Q: The target is an HTH LytTR-type domain-containing protein from Runella sp., with the sequence MIALTQPNLPAFTQLSLLGGHVRIDFCDIVFIEGQGNYTKFHTREGQRILTSKSLSFYRETLPAEFLRVHKSYFVNSLFIKALDKEVVLLTNEVSIPVSRRRRREIKLQTSLQKI

The starting minibinder is NLLKNIKYEYQEPLFEQFNAFSTTPNDEQIQILDEVLKEYEKAVKKAVKKLGKKKKKKIKKKVAKIAKKYKKKLYNKLKKAQQ

Predicted structure:
């Protein structure tokens, strides 16, 4: 076998939501938005799954590919198209604001991914 | 904080109802969830204040009734908006 397919490892590659009733592959989550006391998960297929937990609740659960670009946003770095001053442009054409403090860290992360 | 724990415990059914209704909600449906959650939080705070903190079981029963009422209200509003 010369070509490798990406293995599907559900327990280590998925986020479990709503008491386990909803499971989402990390690779399908484009960005995560905090709104007051709840969180919206925006998926590659256009789903918006909402939970009763705040954004900070998920900080320890998310893999390192998820960048905290703003107090209200995590962005999956796999879906970053460009960084333009104070905005991250995603592959789905969504623009996410970036705090000025976090801009340098995100620029370094995205430069590494261009390899 | 007891009130914060009660809120999270009883908000989950509303979120389960919302996500079961649609996994691709539009902005109007999300706004409906926001409105219902605000009303629900006010009702829970009012009920907990009236009962006092000493009657934990009675608070849970009252909050469960309030949650059931607002779960139905959420469903009805989402269904009307779908028309």

A: All structures and binding effects here are computed estimates, untested by experiment.

Q: The first candidate is E12R, in the binder's first helix. The starting design, our template, has no reliable placement on the target, so Glu12 has no known partner. Does E12R affect binding at all?

A: Yes, it is predicted to weaken it. The charge is reversed, but the binder still has no clear placement, so contacts cannot say why. The template stays.

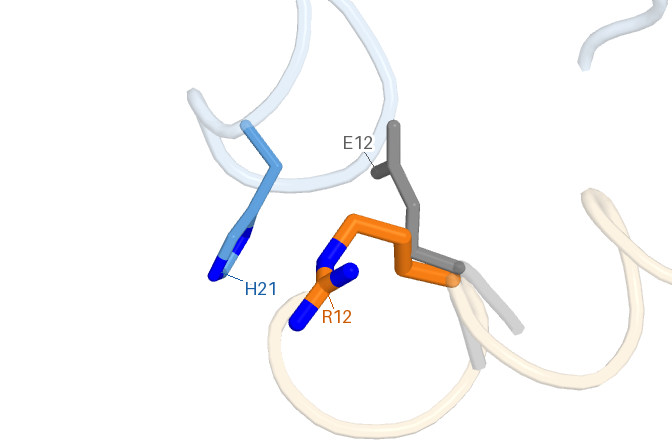
E12R near target His21, with the old side chain gray, the new one orange and target residues blue. Each close-up shows one of several predicted models, with close polar atoms joined by dashes; some don't hold up in repeat predictions, and the text doesn't count them.

Q: Ile30, in the binder's second helix, likewise has no assigned contacts. Say what I30W does to the interaction.

A: It loosens the modelled interaction. The much larger side chain brings no dependable docking.

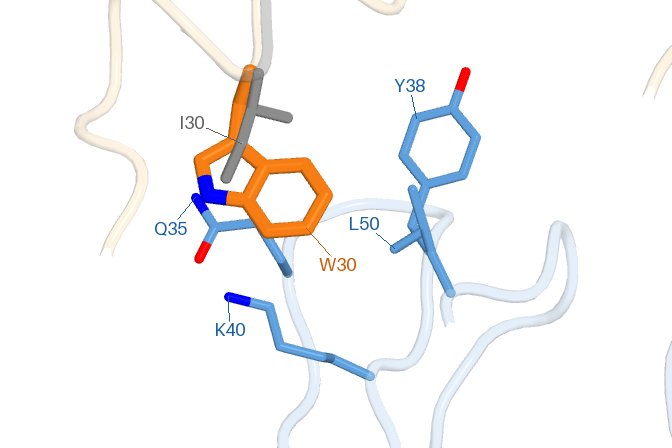
I30W with target Gln35, Tyr38, Lys40 and Leu50.

Q: Y8H+T23V+T24V+P25S changes the first helix and the following loop, with no established contacts at stake. Gain or loss?

A: A predicted loss. Removing proline may make the loop floppier, but the complex is too uncertain to blame any one substitution.

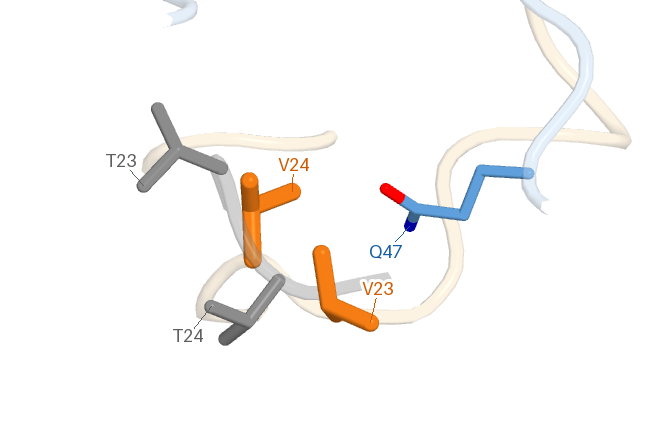
T23V and T24V near target Gln47.

Q: Does F15R+T23N, at first-helix and loop positions without known partners, do anything to binding?

A: Yes, predicted binding weakens. An aromatic ring gives way to a charge and a threonine to an amide, and the binder remains unplaced.

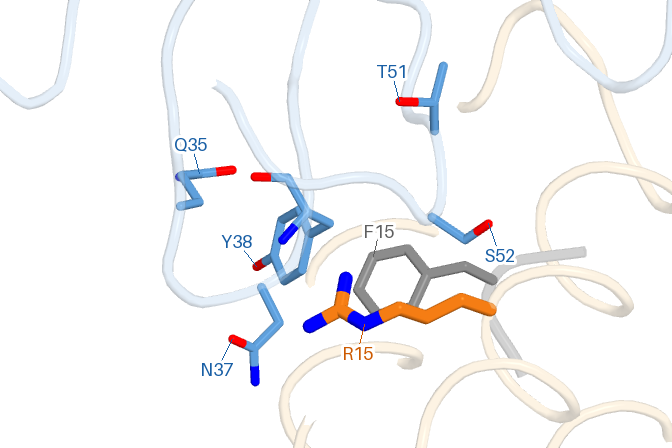
F15R with target Asn37, Tyr38, Thr51 and Ser52.

Q: What does L33H+D34N do? These second-helix neighbors have no defined contacts either.

A: It loosens the computed interaction. A hydrophobic side chain and a negative charge go together, with no credible pose to separate their effects.

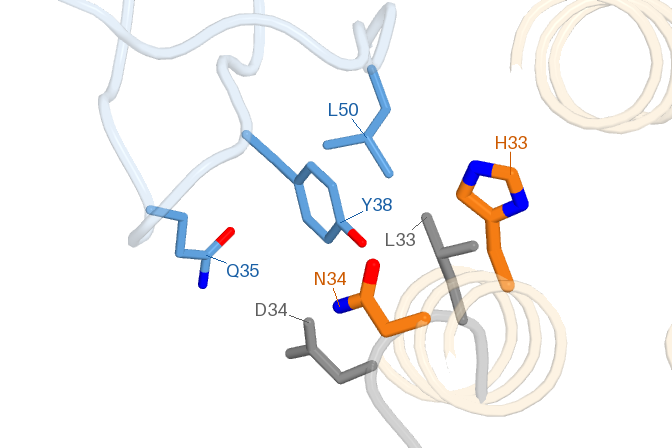
L33H and D34N with target Gln35, Tyr38 and Leu50.

Q: Is F18E, at another first-helix position with no assigned partner, a gain or a loss?

A: Seemingly a loss, by prediction. Swapping a hydrophobic ring for an acid yields no settled complex and no structural explanation.

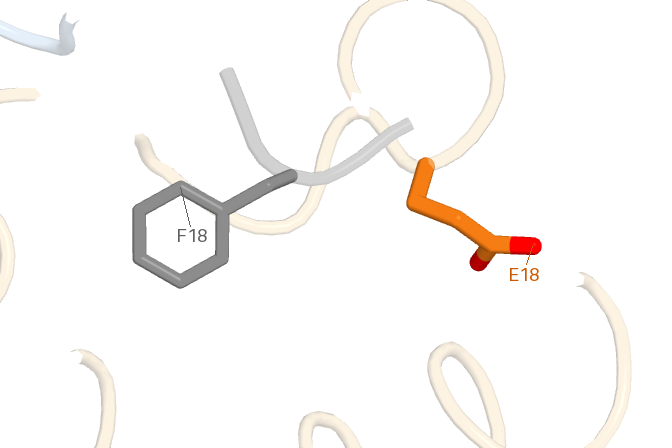
F18E, with no target residue close enough to draw.

Q: K7R+F15L+N26I+D34L spans both helices and the loop, again without known contacts. Does it change binding?

A: Yes, the prediction is weaker. The surface becomes more hydrophobic overall, yet finds no definite place on the target.

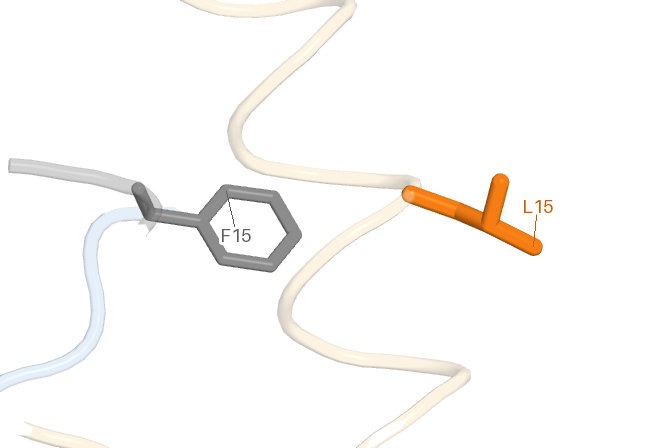
F15L, with no target residue close enough to draw.

Q: Say what L33Q does alone, with binder Leu33 still lacking a known partner.

A: Nothing notable; the predicted interaction holds about level. Gln33 hydrogen-bonds to target Arg48, as its amide is well suited to do, but this brings no clear advantage and is not kept.

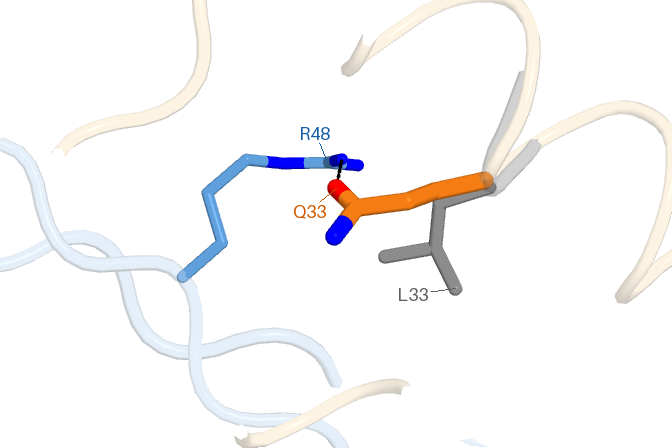
L33Q with target Arg48.

Q: Binder Phe15 also has no defined contacts so far. Is F15H a gain or a loss?

A: A modelled loss, with docking still unresolved. All three Phe15 replacements have done worse, and this one is isolated, suggesting that the large nonpolar ring matters.

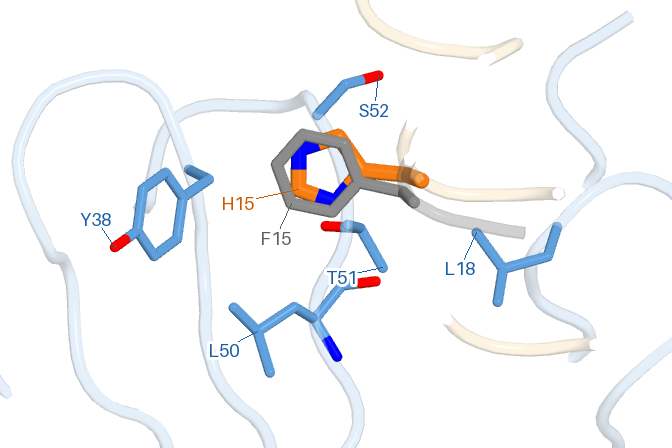
F15H with target Leu18, Tyr38, Leu50, Thr51 and Ser52.

Q: Does P25E, at the loop proline with no established partner, do anything to binding?

A: Yes, it is expected to weaken it. No trustworthy pose emerges, though both candidates lacking Pro25 fit the idea that its rigidity helps shape the loop.

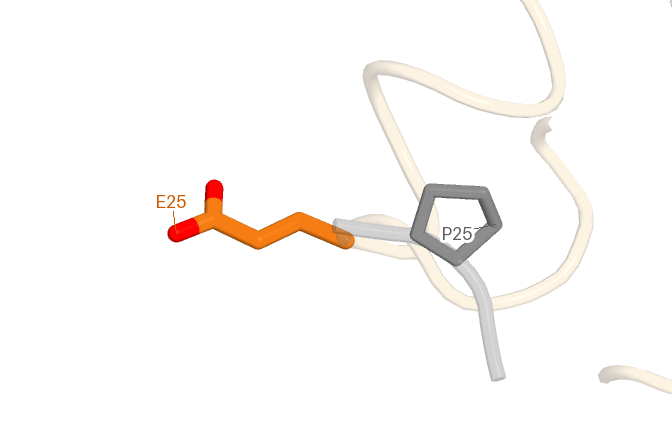
P25E, with no target residue close enough to draw.

Q: What does E12K+E16Q do to the interaction? Neither first-helix glutamate has an assigned contact.

A: It loosens it in the prediction. Making this helix face more positive leaves the placement unresolved, and the starting design remains the template.

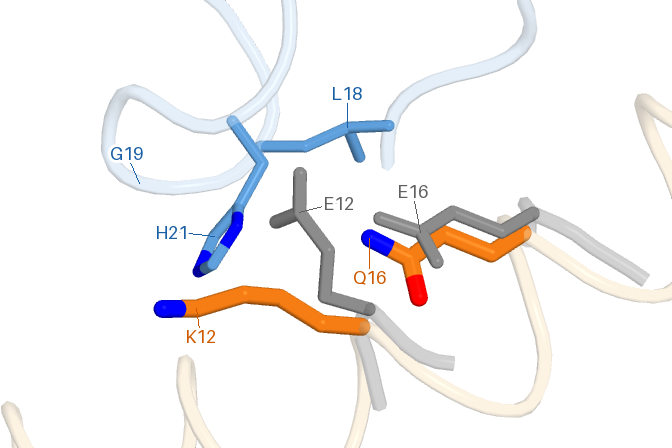
E12K and E16Q with target Leu18, Gly19 and His21.

Q: E16L+D34E changes one residue in each helix, neither with a known partner. Gain or loss?

A: A predicted gain, and the binder now has a defined position. Leu16 packs against target Leu18 and His21, while Glu34 rests against target Tyr38 and hydrogen-bonds to it. Leucine plausibly suits that partly nonpolar patch, and glutamate reaches farther than aspartate, though their shares cannot be separated. This becomes the template.

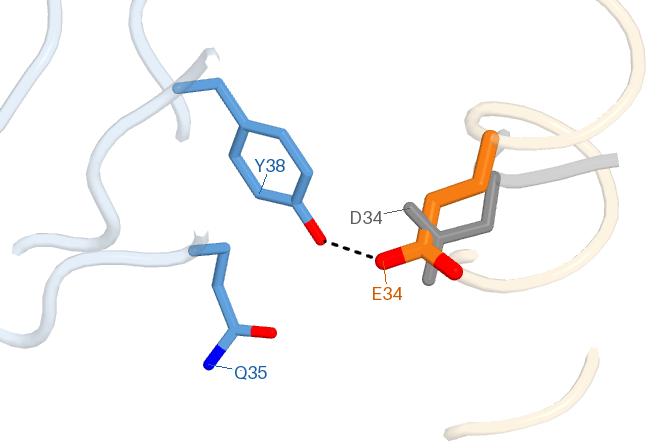
D34E with target Gln35 and Tyr38.

Q: Binder Pro13, in the first helix, has no lasting target contact, and Leu33 only grazes target Leu50. Does P13L+L33H affect binding?

A: Yes, it greatly weakens predicted binding, and the defined pose disappears. Such sparse contacts don't explain so large a drop; a change in the binder's own shape is one possibility.

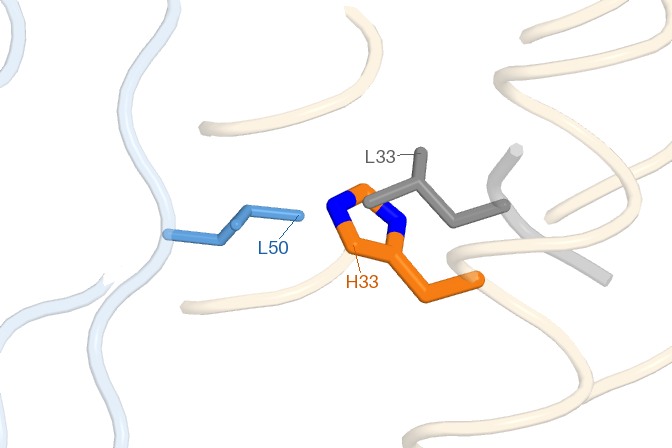
L33H with target Leu50.

Q: Binder Asn26, in the loop, brushes target Arg48, and Glu34 holds target Tyr38. Say what N26R+E34M does.

A: It loosens the modelled interaction sharply, leaving no reliable placement. Methionine cannot match the carboxylate's hydrogen bonding, and Arg26 might repel target Arg48. Either could be responsible.

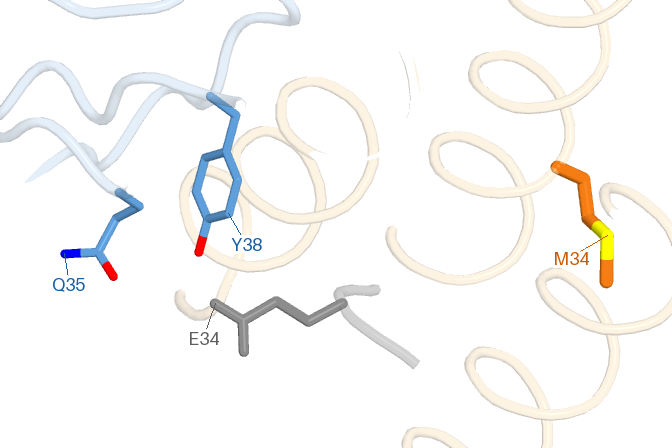
E34M with target Gln35 and Tyr38.

Q: Is N26T, at that same light contact with target Arg48, a gain or a loss?

A: Seemingly a gain in the prediction. Thr26 touches that arginine just as lightly, so contacts don't explain it. Threonine often caps the start of a helix and may steady the turn into the second one. N26T joins the template.

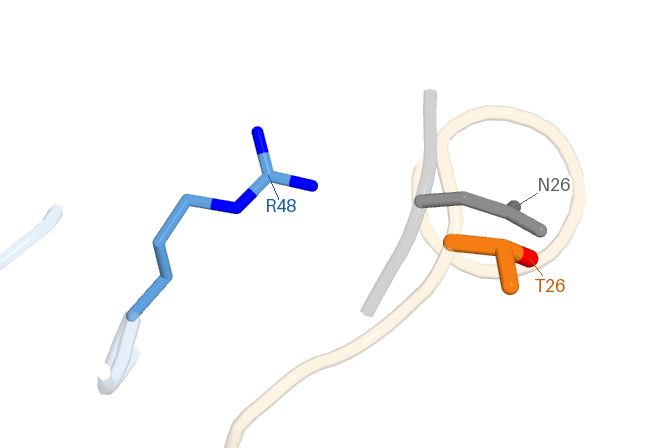
N26T with target Arg48.

Q: Binder Glu12 lies against target Leu18 and hydrogen-bonds to the backbone of target Gly19. Does E12D do anything to binding?

A: Yes, it is predicted to weaken it greatly. Asp12 still meets target Leu18 but bonds to target Ser52 instead. Binder Phe15 picks up target Leu18, while binder Thr23 loses its packing against target Ile49. With charge unchanged, the likely issue is reach: the shorter acid gives up Gly19 and may shift the binder. Glu12 stays.

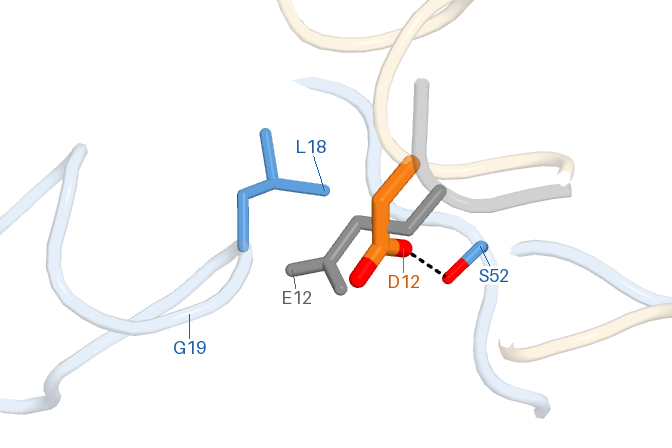
E12D with target Leu18, Gly19 and Ser52.

Q: What does E34P do, given binder Glu34's packing and hydrogen bond with target Tyr38?

A: It loosens the computed interaction. Pro34 hardly reaches the tyrosine. Binder Ile30 gains contact with target Arg48, but binder Thr23 loses its hydrogen bond to target Gln47 and its packing against target Ile49. Proline probably costs twice, removing the bonding group and distorting the helix.

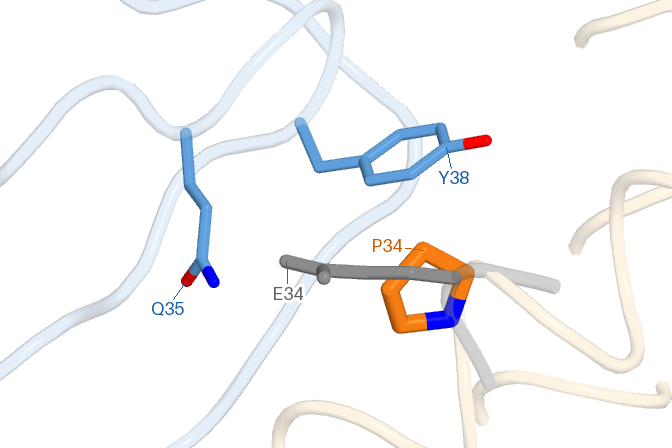
E34P with target Gln35 and Tyr38.

Q: K7V+Q11N+F18I+N19W lies within the first helix. Binder Lys7 skims target Asn37, and Gln11 bonds to the backbone of target Asn37 and Ser52, also resting on the latter. Binder Phe18 packs against target Leu50, whose backbone bonds to binder Asn19. Gain or loss?

A: A predicted gain. Val7 and Ile18 keep no steady target contact, Asn11 only grazes target Ser52, and binder Thr23 loses its contacts with target Gln47 and Ile49. Trp19, however, packs against target Leu18, Val22 and Ile49. Covering that hydrophobic patch with a broad indole plausibly outweighs the lost hydrogen bonds, although no candidate isolates it. All four enter the template.

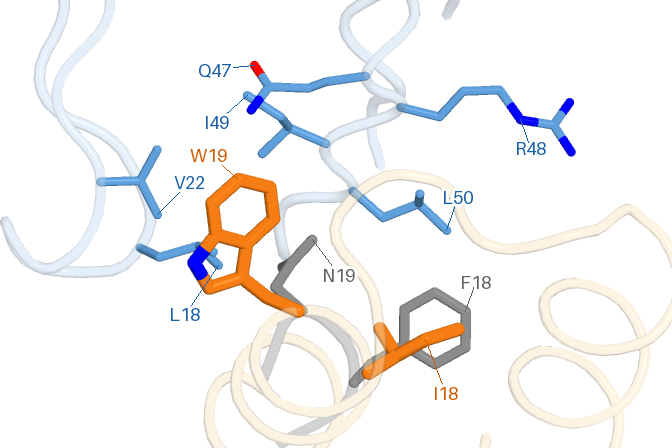
N19W and F18I with target Leu18, Val22, Ile49 and Leu50.

Q: Binder Glu12 contacts target Leu18 and Gly19, and binder Leu16 covers target Leu18 and His21. Binder Ile30 packs against target Leu50, which binder Leu33 just touches. Does E12A+L16E+I30V+L33V affect binding?

A: Yes, predicted binding is far weaker, and the pose is no longer dependable. Alanine cannot make the side-chain hydrogen bond, glutamate puts charge on a partly nonpolar patch, and the valines have less reach. Any of these may contribute, and none is kept.

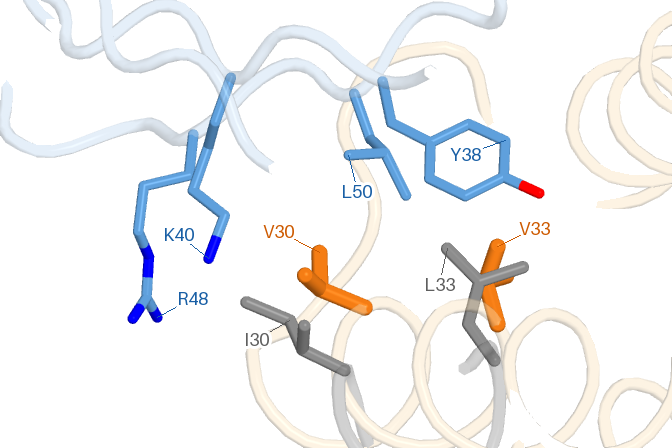
I30V and L33V with target Tyr38, Lys40, Arg48 and Leu50.

Q: Which design comes out best overall?

A: The one carrying K7V+Q11N+E16L+F18I+N19W+N26T+D34E, with a confidently modelled interface and far better predicted binding than the start: NLLKNIVYEYNEPLFLQIWAFSTTPTDEQIQILEEVLKEYEKAVKKAVKKLGKKKKKKIKKKVAKIAKKYKKKLYNKLKKAQQ

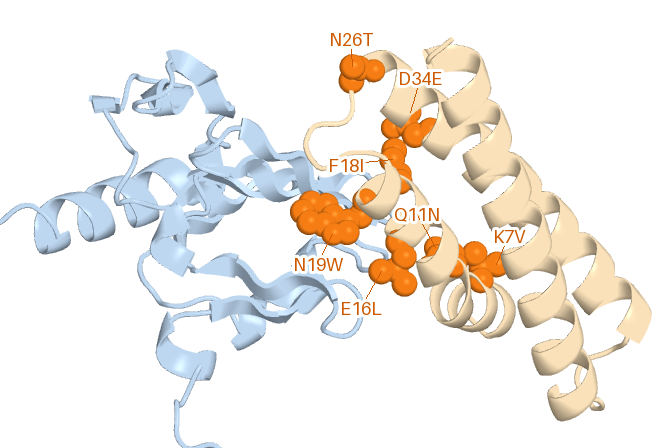
The final complex, with the target pale blue, the binder pale orange and side chains that differ from the start as orange spheres.

Q: What does this target want from a binder?

A: The predictions favor hydrophobic cover for its strands and neighboring loops. On the binder's first helix, Phe15 sits against target Tyr38, Leu50, Thr51 and Ser52, Leu16 against target Leu18 and His21, and Trp19 against target Leu18, Val22 and Ile49. From the second helix, Ile30 adds packing on target Leu50.

Around these, they favor polar groups with enough reach: binder Glu12 to the backbone of target Gly19, binder Glu34 to target Tyr38, and binder Tyr8 to target Asn37. Target Arg48 anchors the binder's loop region, through hydrogen bonds from the backbone of Thr23 and Pro25 and a salt bridge with Asp27. Threonine is preferred at binder position 26, for reasons the contacts leave open.

They disfavor shortening or reversing the charge of binder Glu12, replacing Phe15 or Pro25, tryptophan at 30 and proline at 34. The evidence for Leu16 and Trp19 comes from combined substitutions, and the roles of Tyr8 and Asp27 rest mainly on modelled contacts.